The target is the TATA-box-binding protein of the archaeon Methanospirillum, possibly represented here by a single domain. The site is a face of β-strands and adjoining loops, where nonpolar side chains lie among polar and charged ones. All structures and binding effects described here come from computation rather than experiment.

Target sequence: MIITNIVASGDLHQSVDLDTLRSLGSIYIYNTEKYHGGYILLSSCKATVYRSGKYIFTGLKNPDILIETWKEFISLLTSYVNTSLAESPIIRNIVILENYGEKINLTHMCNSASMENVEYEPEQFPGLIYRMKHGTALIFSSGKIVIAGVKSIDEAKDSYANLKSILDTM

Starting minibinder, 79 residues: DDDKEFKLMIFQDQMISILAAVKAAAKEDNDDDDDDDDKIKKSIKKVAKKLFKDYAKDFGITIDDFEDIVEDGVDRLFN

Co-folded model of the target and the binder:
């Protein structure tokens, strides 16, 4: 299991003057011609802050450091924004890359799986789309599997274990 | 407004994160031929429009804006 990205978001519950954050220096990027938010380079991910006080973390690869990353973010902002009402972030999406370890016959899988949960149109997209209780899998004939739309590692593990059980019986 | 911009950024980040993983998975099925990048890019645009259309609707994104967002996001993913 490889975690390729975690998206999390939260709210400072304060308006933010994005121009004053330029005092953060080289870790801060705010290009009003291209973007509406200000970007802050953190140790383990990127943060985007909006004038409303809402913020997003992207590019995080380890959920275990989410709160530590949030504390770093708050410590940088506390000289510019009242952070006393800030909410810690909520994971919105985790993207997982798995490897089944052998080739998968996607046509056979499509014929064996429930018609309601499987889409495979190789002329449009080479992967098979499988919608699960938690998240969606995009399955490739090489054995590579992308799992997305899960909100925890436990959900990702449960979804892959179920999918692997199905693949093992084919 | 700020709420619309925030929702749009969440949508774009989620979409691009998924499509980056899809690109990596799809490229490992092929040899080193550069023609595969153009074919994979077109396929990724098609799957993005299929996968995220209803999700974009939940964010109040118009069909025209959604298609522009997909085109721009996939173009950036492939440089």
């Amino acid at each position: 299991m490889i975690i390729t990205n975690i998206v999390a978001s939260g709210d400072l519950h304060q308006s933010v003057d994005l121009d004053t954050l330029r005092s953060l220096g080289s870790i801060y990027i705010y290009n009003t011609e291209k973007y509406h938010g200000g970007y802050i380079l953190l140790s383990s991910c990127k943060a985007t802050v909006y004038r409303s006080g809402k913020y997003i973390f992207t590019g995080l690869k380890n959920p275990d450091i989410l709160i530590e990353t949030w504390k770093e973010f708050i410590s940088l902002l506390t000289s510019y924004v009242n952070t006393s009402l800030a909410e810690s972030p909520i994971i919105r999406n985790i993207v997982i890359l798995e490897n089944y370890g052998e080739k998968i016959n996607l046509t056979h899988m499509c014929n064996s799986a429930s018609m309601e949960n499987v889409e495979y149109e190789p002329e449009q997209f080479p992967g098979l789309i499988y919608r699960m209780k938690h998240g969606t899998a995009l399955i490739f004939s090489s054995g590579k599997i992308v799992i997305a739309g899960v909100k925890s590692i436990d959900e990702a593990k449960d979804s892959y274990a179920n999918l692997k059980s199905i693949l093992d019986t084919m | 407004d700020d709420d619309k911009e925030f929702k749009l950024m969440i949508f774009q980040d989620q979409m691009i994160s998924i499509l980056a993983a899809v690109k990596a998975a799809a490229k490992e099925d092929n040899d080193d031929d550069d023609d595969d990048d153009d074919k994979i890019k077109k396929s990724i645009k098609k799957v993005a429009k299929k996968l995220f259309k209803d999700y974009a609707k939940d964010f109040g994104i118009t069909i025209d804006d959604f298609e522009d967002i997909v085109e721009d996001g996939v173009d950036r993913l492939f440089n």

Binder helix 1 runs across the strands, from the target's Arg51 at one end to its Lys144 at the other, while helix 2 lies by the target's Phe125 and Ile129. Each variant is built on, and compared with, the best design so far, called the incumbent.

Basically, p.Ile18Met+p.Val47Tyr pushes predicted binding downward. Met18 in helix 1 keeps the target's Ala148 and adds Leu138, while Tyr47 in helix 2 extends from the target's Phe125 to Ile129 and Leu138. Binder Leu51 loses the target's Ile129, so the larger side chains may displace existing packing.

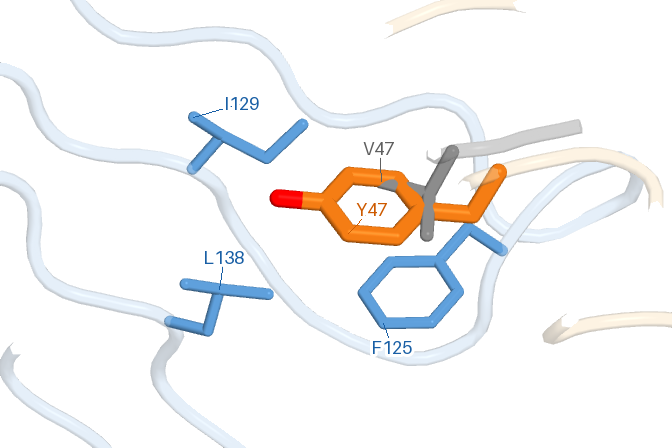
The p.Val47Tyr edit beside target Phe125, Ile129 and Leu138, with the old side chain gray, the new one orange and target residues blue. These views use one predicted model apiece and draw its polar contacts as dashes; the text follows the consensus of the predictions, so the two can differ.

Following p.Ala21Val+p.Val22Glu, predicted binding is greatly reduced, and the binder cannot be placed reliably. Both original helix 1 residues rest on the target's Val146, with Val22 also meeting Phe125 and Leu138. Burying a carboxylate there is probably costly, although added bulk at position 21 could contribute.

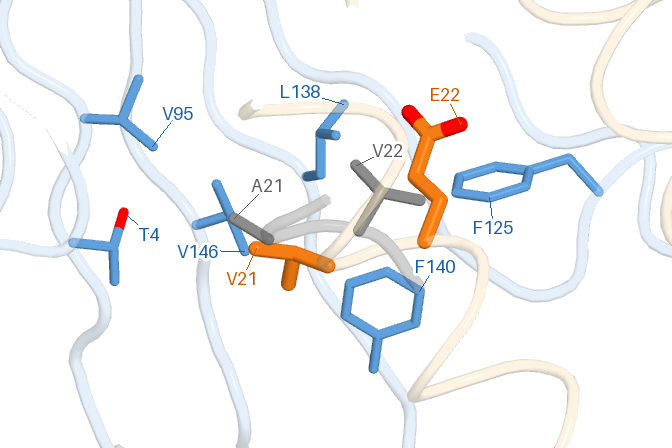
The p.Ala21Val+p.Val22Glu edits with target Phe125, Leu138 and Val146.

After p.Ser17Leu+p.Val47Tyr, the binder is expected to bind far more loosely, and no dependable bound arrangement emerges. Leucine cannot replace the hydrogen bond from binder Ser17 to the target's Asn5 and may not fit. Tyr47 has already appeared in a poorer variant, however, so responsibility remains divided.

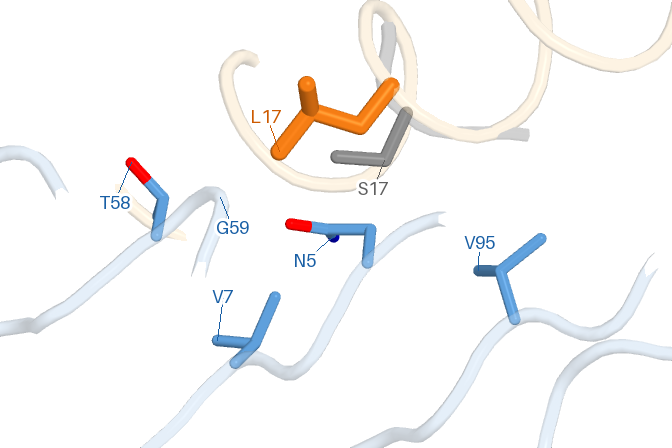
The p.Ser17Leu edit with target Asn5, Val7 and Val95.

The pair p.Asp2Glu+p.Ala26Met pushes predicted binding upward, giving a new incumbent. Glu2, one methylene longer, preserves the salt bridge to the target's Arg51, packs against it, and hydrogen-bonds to the backbone of Arg51 and Ser52. Further along helix 1, Met26 adds the target's Pro126 to the existing Phe140 contact. Either gain in reach could outweigh the packing lost elsewhere.

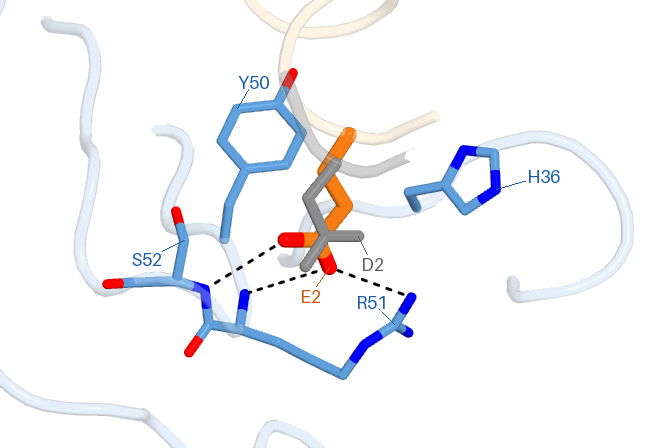
The p.Asp2Glu edit with target Tyr50, Arg51 and Ser52.

Following p.Phe6Glu+p.Leu51Ile, modelled binding is reduced. Binder Phe6 lies against the target's Tyr50, Lys54, Tyr55 and Ile56; glutamate keeps only Tyr50 and hydrogen-bonds to Ser52, while binder Asp3 loses its salt bridge to the target's Lys54. Since Ile51 retains leucine's partners, removal of the ring is the likelier cause.

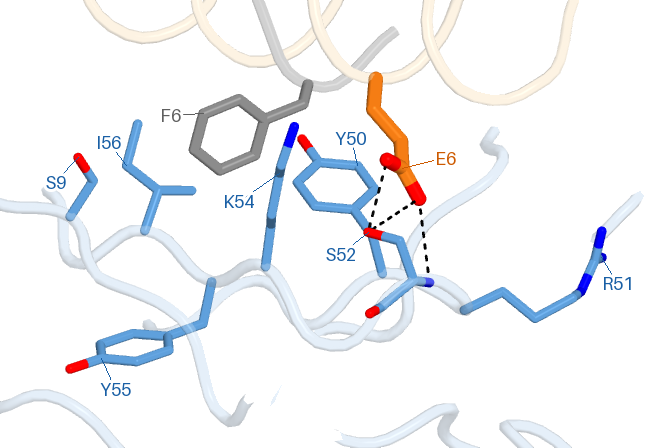
The p.Phe6Glu edit with target Tyr50, Ser52, Lys54 and Ile56.

After p.Asp29Tyr, the binder is predicted to bind much as before, and the incumbent stays. This helix 1 position exchanges a hydrogen bond with the target's Ser142 for one with Ser141 and packs against both serines, apparently an even trade.

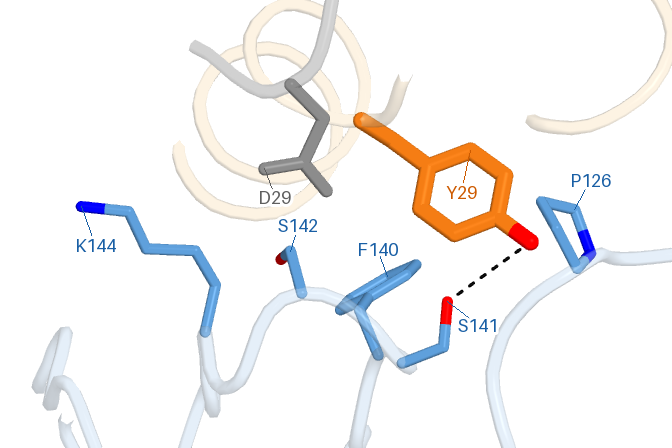
The p.Asp29Tyr edit with target Ser141 and Ser142.

Basically, p.Asp3Gln+p.Glu5Arg drives computed binding down. Neutral Gln3 gives up the salt bridge to the target's Lys54. Arg5 still touches the target's His36 but loses glutamate's hydrogen bonds to that loop and its packing on Tyr35 and Tyr50. Both edits remove negative charge from the start of helix 1, where the target's basic residues plausibly favor it.

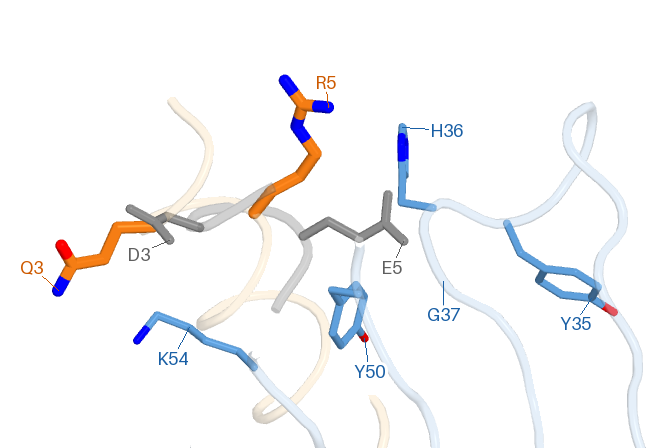
The p.Asp3Gln+p.Glu5Arg edits with target His36, Tyr50 and Lys54.

Following p.Glu2Gln+p.Ala21Gly, predicted binding weakens. Gln2 remains beside the target's Arg51 and Ser52 but cannot form the salt bridge. Gly21 only grazes the target's Val146, on which alanine rests, and glycine also tends to destabilize helices. Either loss could account for the decline.

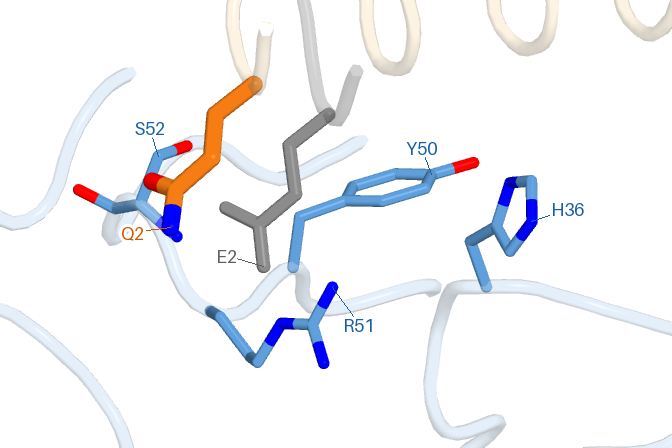
The p.Glu2Gln edit with target Arg51 and Ser52.

After p.Met9Ala+p.Leu51Phe, the binder is expected to bind more loosely. Shortened to alanine, position 9 in helix 1 touches the target's Tyr50 instead of Tyr39. Phe51 keeps the target's Ile129 but leaves Leu138 for Arg131 and Thr136, perhaps a poorer setting for a nonpolar group. The two effects cannot be separated.

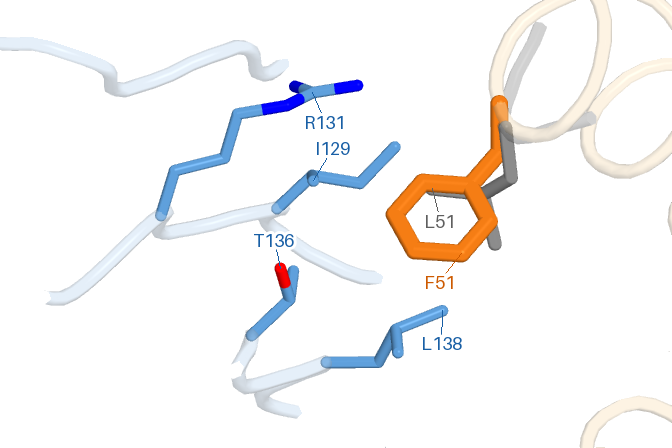
The p.Leu51Phe edit with target Ile129, Arg131, Thr136 and Leu138.

The combination p.Val22Ala+p.Ala25Gly pushes predicted binding sharply downward. Binder Val22 packs on the target's Phe125, and binder Ala25 on its Phe140 and Lys144; the smaller replacements merely brush this surface. Trimming adjacent helical turns probably leaves the patch underfilled, and glycine may loosen the helix.

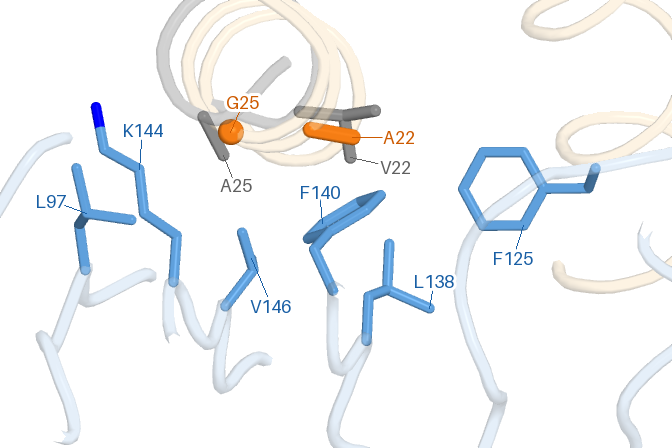
The p.Val22Ala+p.Ala25Gly edits with target Phe125, Phe140 and Lys144.

Following p.Gln14Glu+p.Val22Ala, modelled binding is essentially unaltered, and neither edit is kept. Glu14 in helix 1 retains the target's Asn93 but loses Val7, which binder Ile10 picks up. Ala22 again makes only glancing contact, suggesting that the preceding loss owes more to Gly25 or to that pairing, unless Glu14 compensates here.

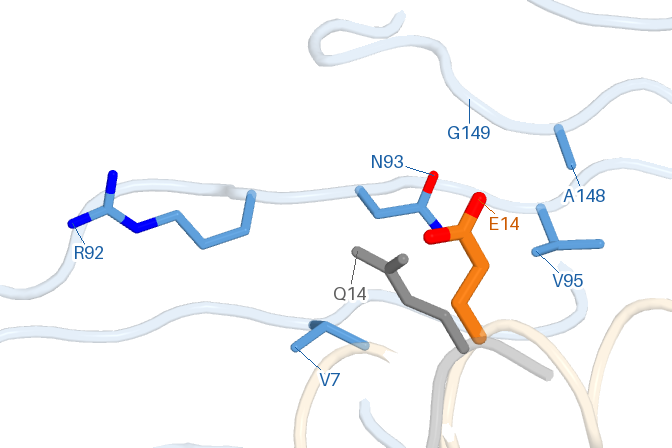
The p.Gln14Glu edit with target Val7 and Asn93.

After p.Phe6Tyr+p.Asp13Leu, the binder is predicted to bind more tightly, and this variant becomes the incumbent. Tyr6 preserves ring packing on the target's Tyr50, Lys54 and Ile56, though not Tyr55. Leu13, in helix 1, keeps the target's Thr58 and adds Val7. Removing a charge from this largely nonpolar surface may help, but neither edit is tested alone.

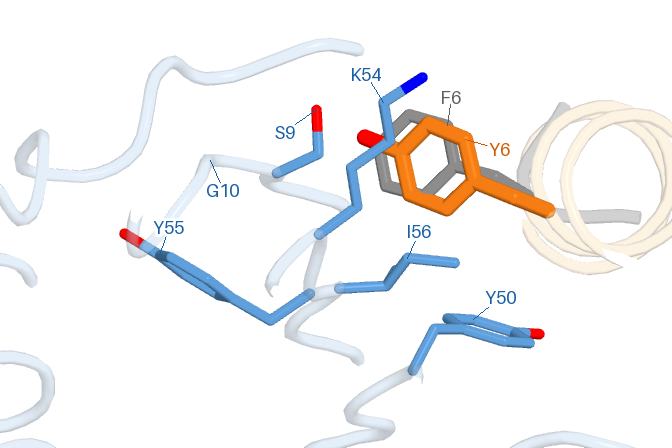
The p.Phe6Tyr edit with target Tyr50, Lys54 and Ile56.

Basically, p.Ser43Ala+p.Leu51Pro sends predicted binding steeply down. Binder Ser43 only skims the target's loop around Gln124, and alanine makes no lasting contact. Pro51 loses the target's Leu138 and scarcely reaches Ile129. Lacking a backbone amide hydrogen, proline may also distort helix 2, making it the stronger suspect.

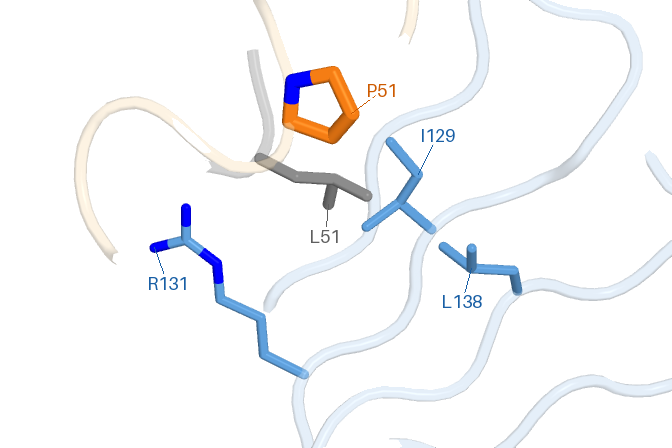
The p.Leu51Pro edit with target Ile129 and Leu138.

Following p.Ala25Val, predicted binding is enhanced, and the edit joins the incumbent. Valine covers the target's Lys144 as well as Phe140, and nearby binder Asp29 gains a salt bridge to that lysine. Helix 2 also gains contacts with the target's Gln124 and Ile129. This single edit suggests that the patch rewards fuller packing, consistent with the earlier glycine variant.

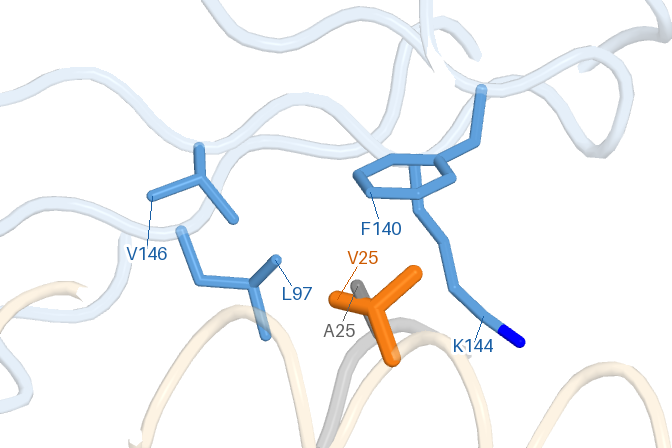
The p.Ala25Val edit with target Phe140 and Lys144.

After p.Gln14Tyr, the binder is expected to bind about as before, so glutamine stays. The ring keeps the target's Asn93 and trades Val7 for Gly149. With glutamate also tolerated, this position appears permissive.

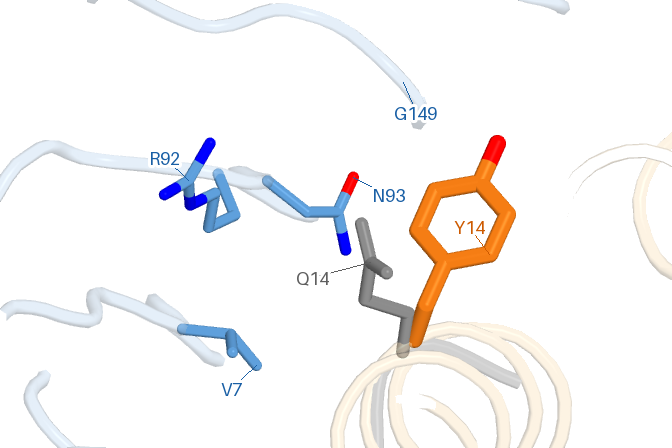
The p.Gln14Tyr edit with target Val7, Asn93 and Gly149.

The edit p.Leu13Thr moves predicted binding neither way and is not retained. Threonine meets the same target residues, Val7 and Thr58, so a smaller uncharged side chain seems sufficient.

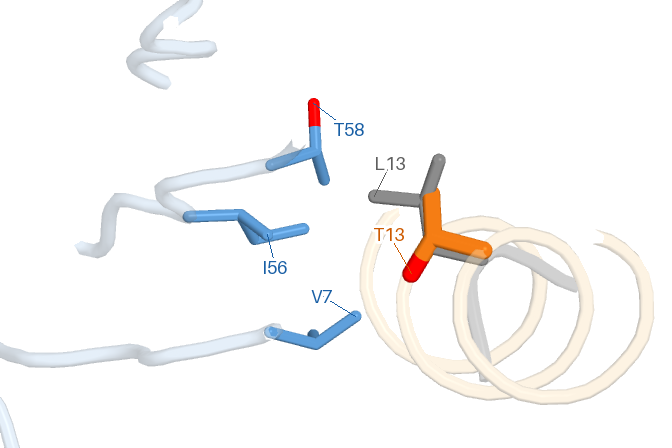
The p.Leu13Thr edit with target Val7 and Thr58.

Following p.Met9His+p.Ile18Leu, computed binding is little changed, and the incumbent stands. His9 keeps the target's Ile56, adds Thr48 and hydrogen-bonds to Tyr50, while Leu18 adds the target's Leu138 to Ala148. Some packing is lost elsewhere, but the contacts do not clearly explain why these additions bring no benefit.

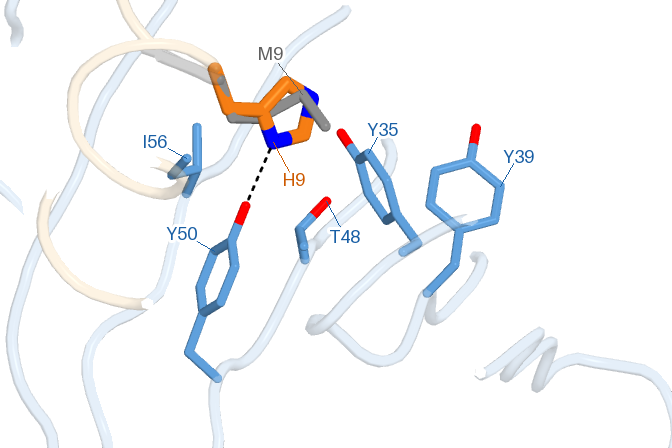
The p.Met9His edit with target Thr48, Tyr50 and Ile56.

The best design overall is therefore p.Asp2Glu+p.Phe6Tyr+p.Asp13Leu+p.Ala25Val+p.Ala26Met. Its interface is modelled with confidence, and it is predicted to bind far better than the starting design.

Final sequence: DEDKEYKLMIFQLQMISILAAVKAVMKEDNDDDDDDDDKIKKSIKKVAKKLFKDYAKDFGITIDDFEDIVEDGVDRLFN

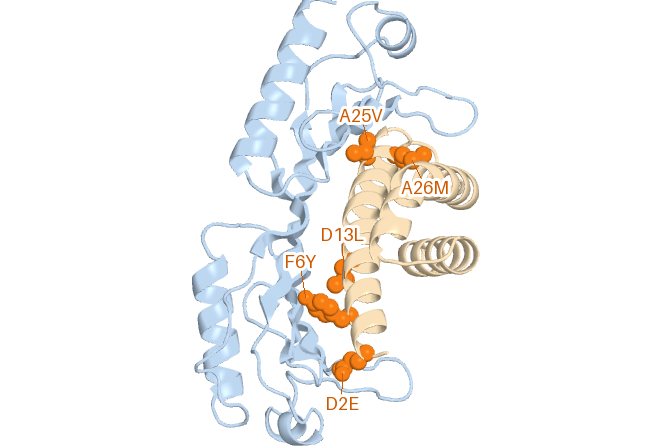
The final complex, with the target pale blue, the binder pale orange and side chains that differ from the start as orange spheres.

The predictions favor a binder whose first helix lays uncharged side chains along the strands and presents acidic ones at either end. Binder positions 2, 3 and 5 suit carboxylates facing the target's Arg51, Lys54 and His36. Position 6 suits an aromatic ring against the target's Tyr50 and Ile56, and position 13 accepts leucine or threonine over its Val7 and Thr58. Ser17 and Ala21 are best retained, opposite the target's Asn5 and Val146. Around the target's Phe125 and Phe140, the preferred set is a small nonpolar residue at binder position 22, valine at 25 and methionine at 26, with the clearest individual evidence for Val25. Helix 2 contributes aliphatic packing through Val47 and Leu51, whereas binder positions 14 and 29 allow variety.

Although the evidence comes from paired edits, the predictions argue against charge at binder positions 6 and 22, loss of the N-terminal acids, extra bulk at 17, 21, 47 or 51, and glycine or proline within the contacting helices. Added contacts alone do not ensure better predicted binding.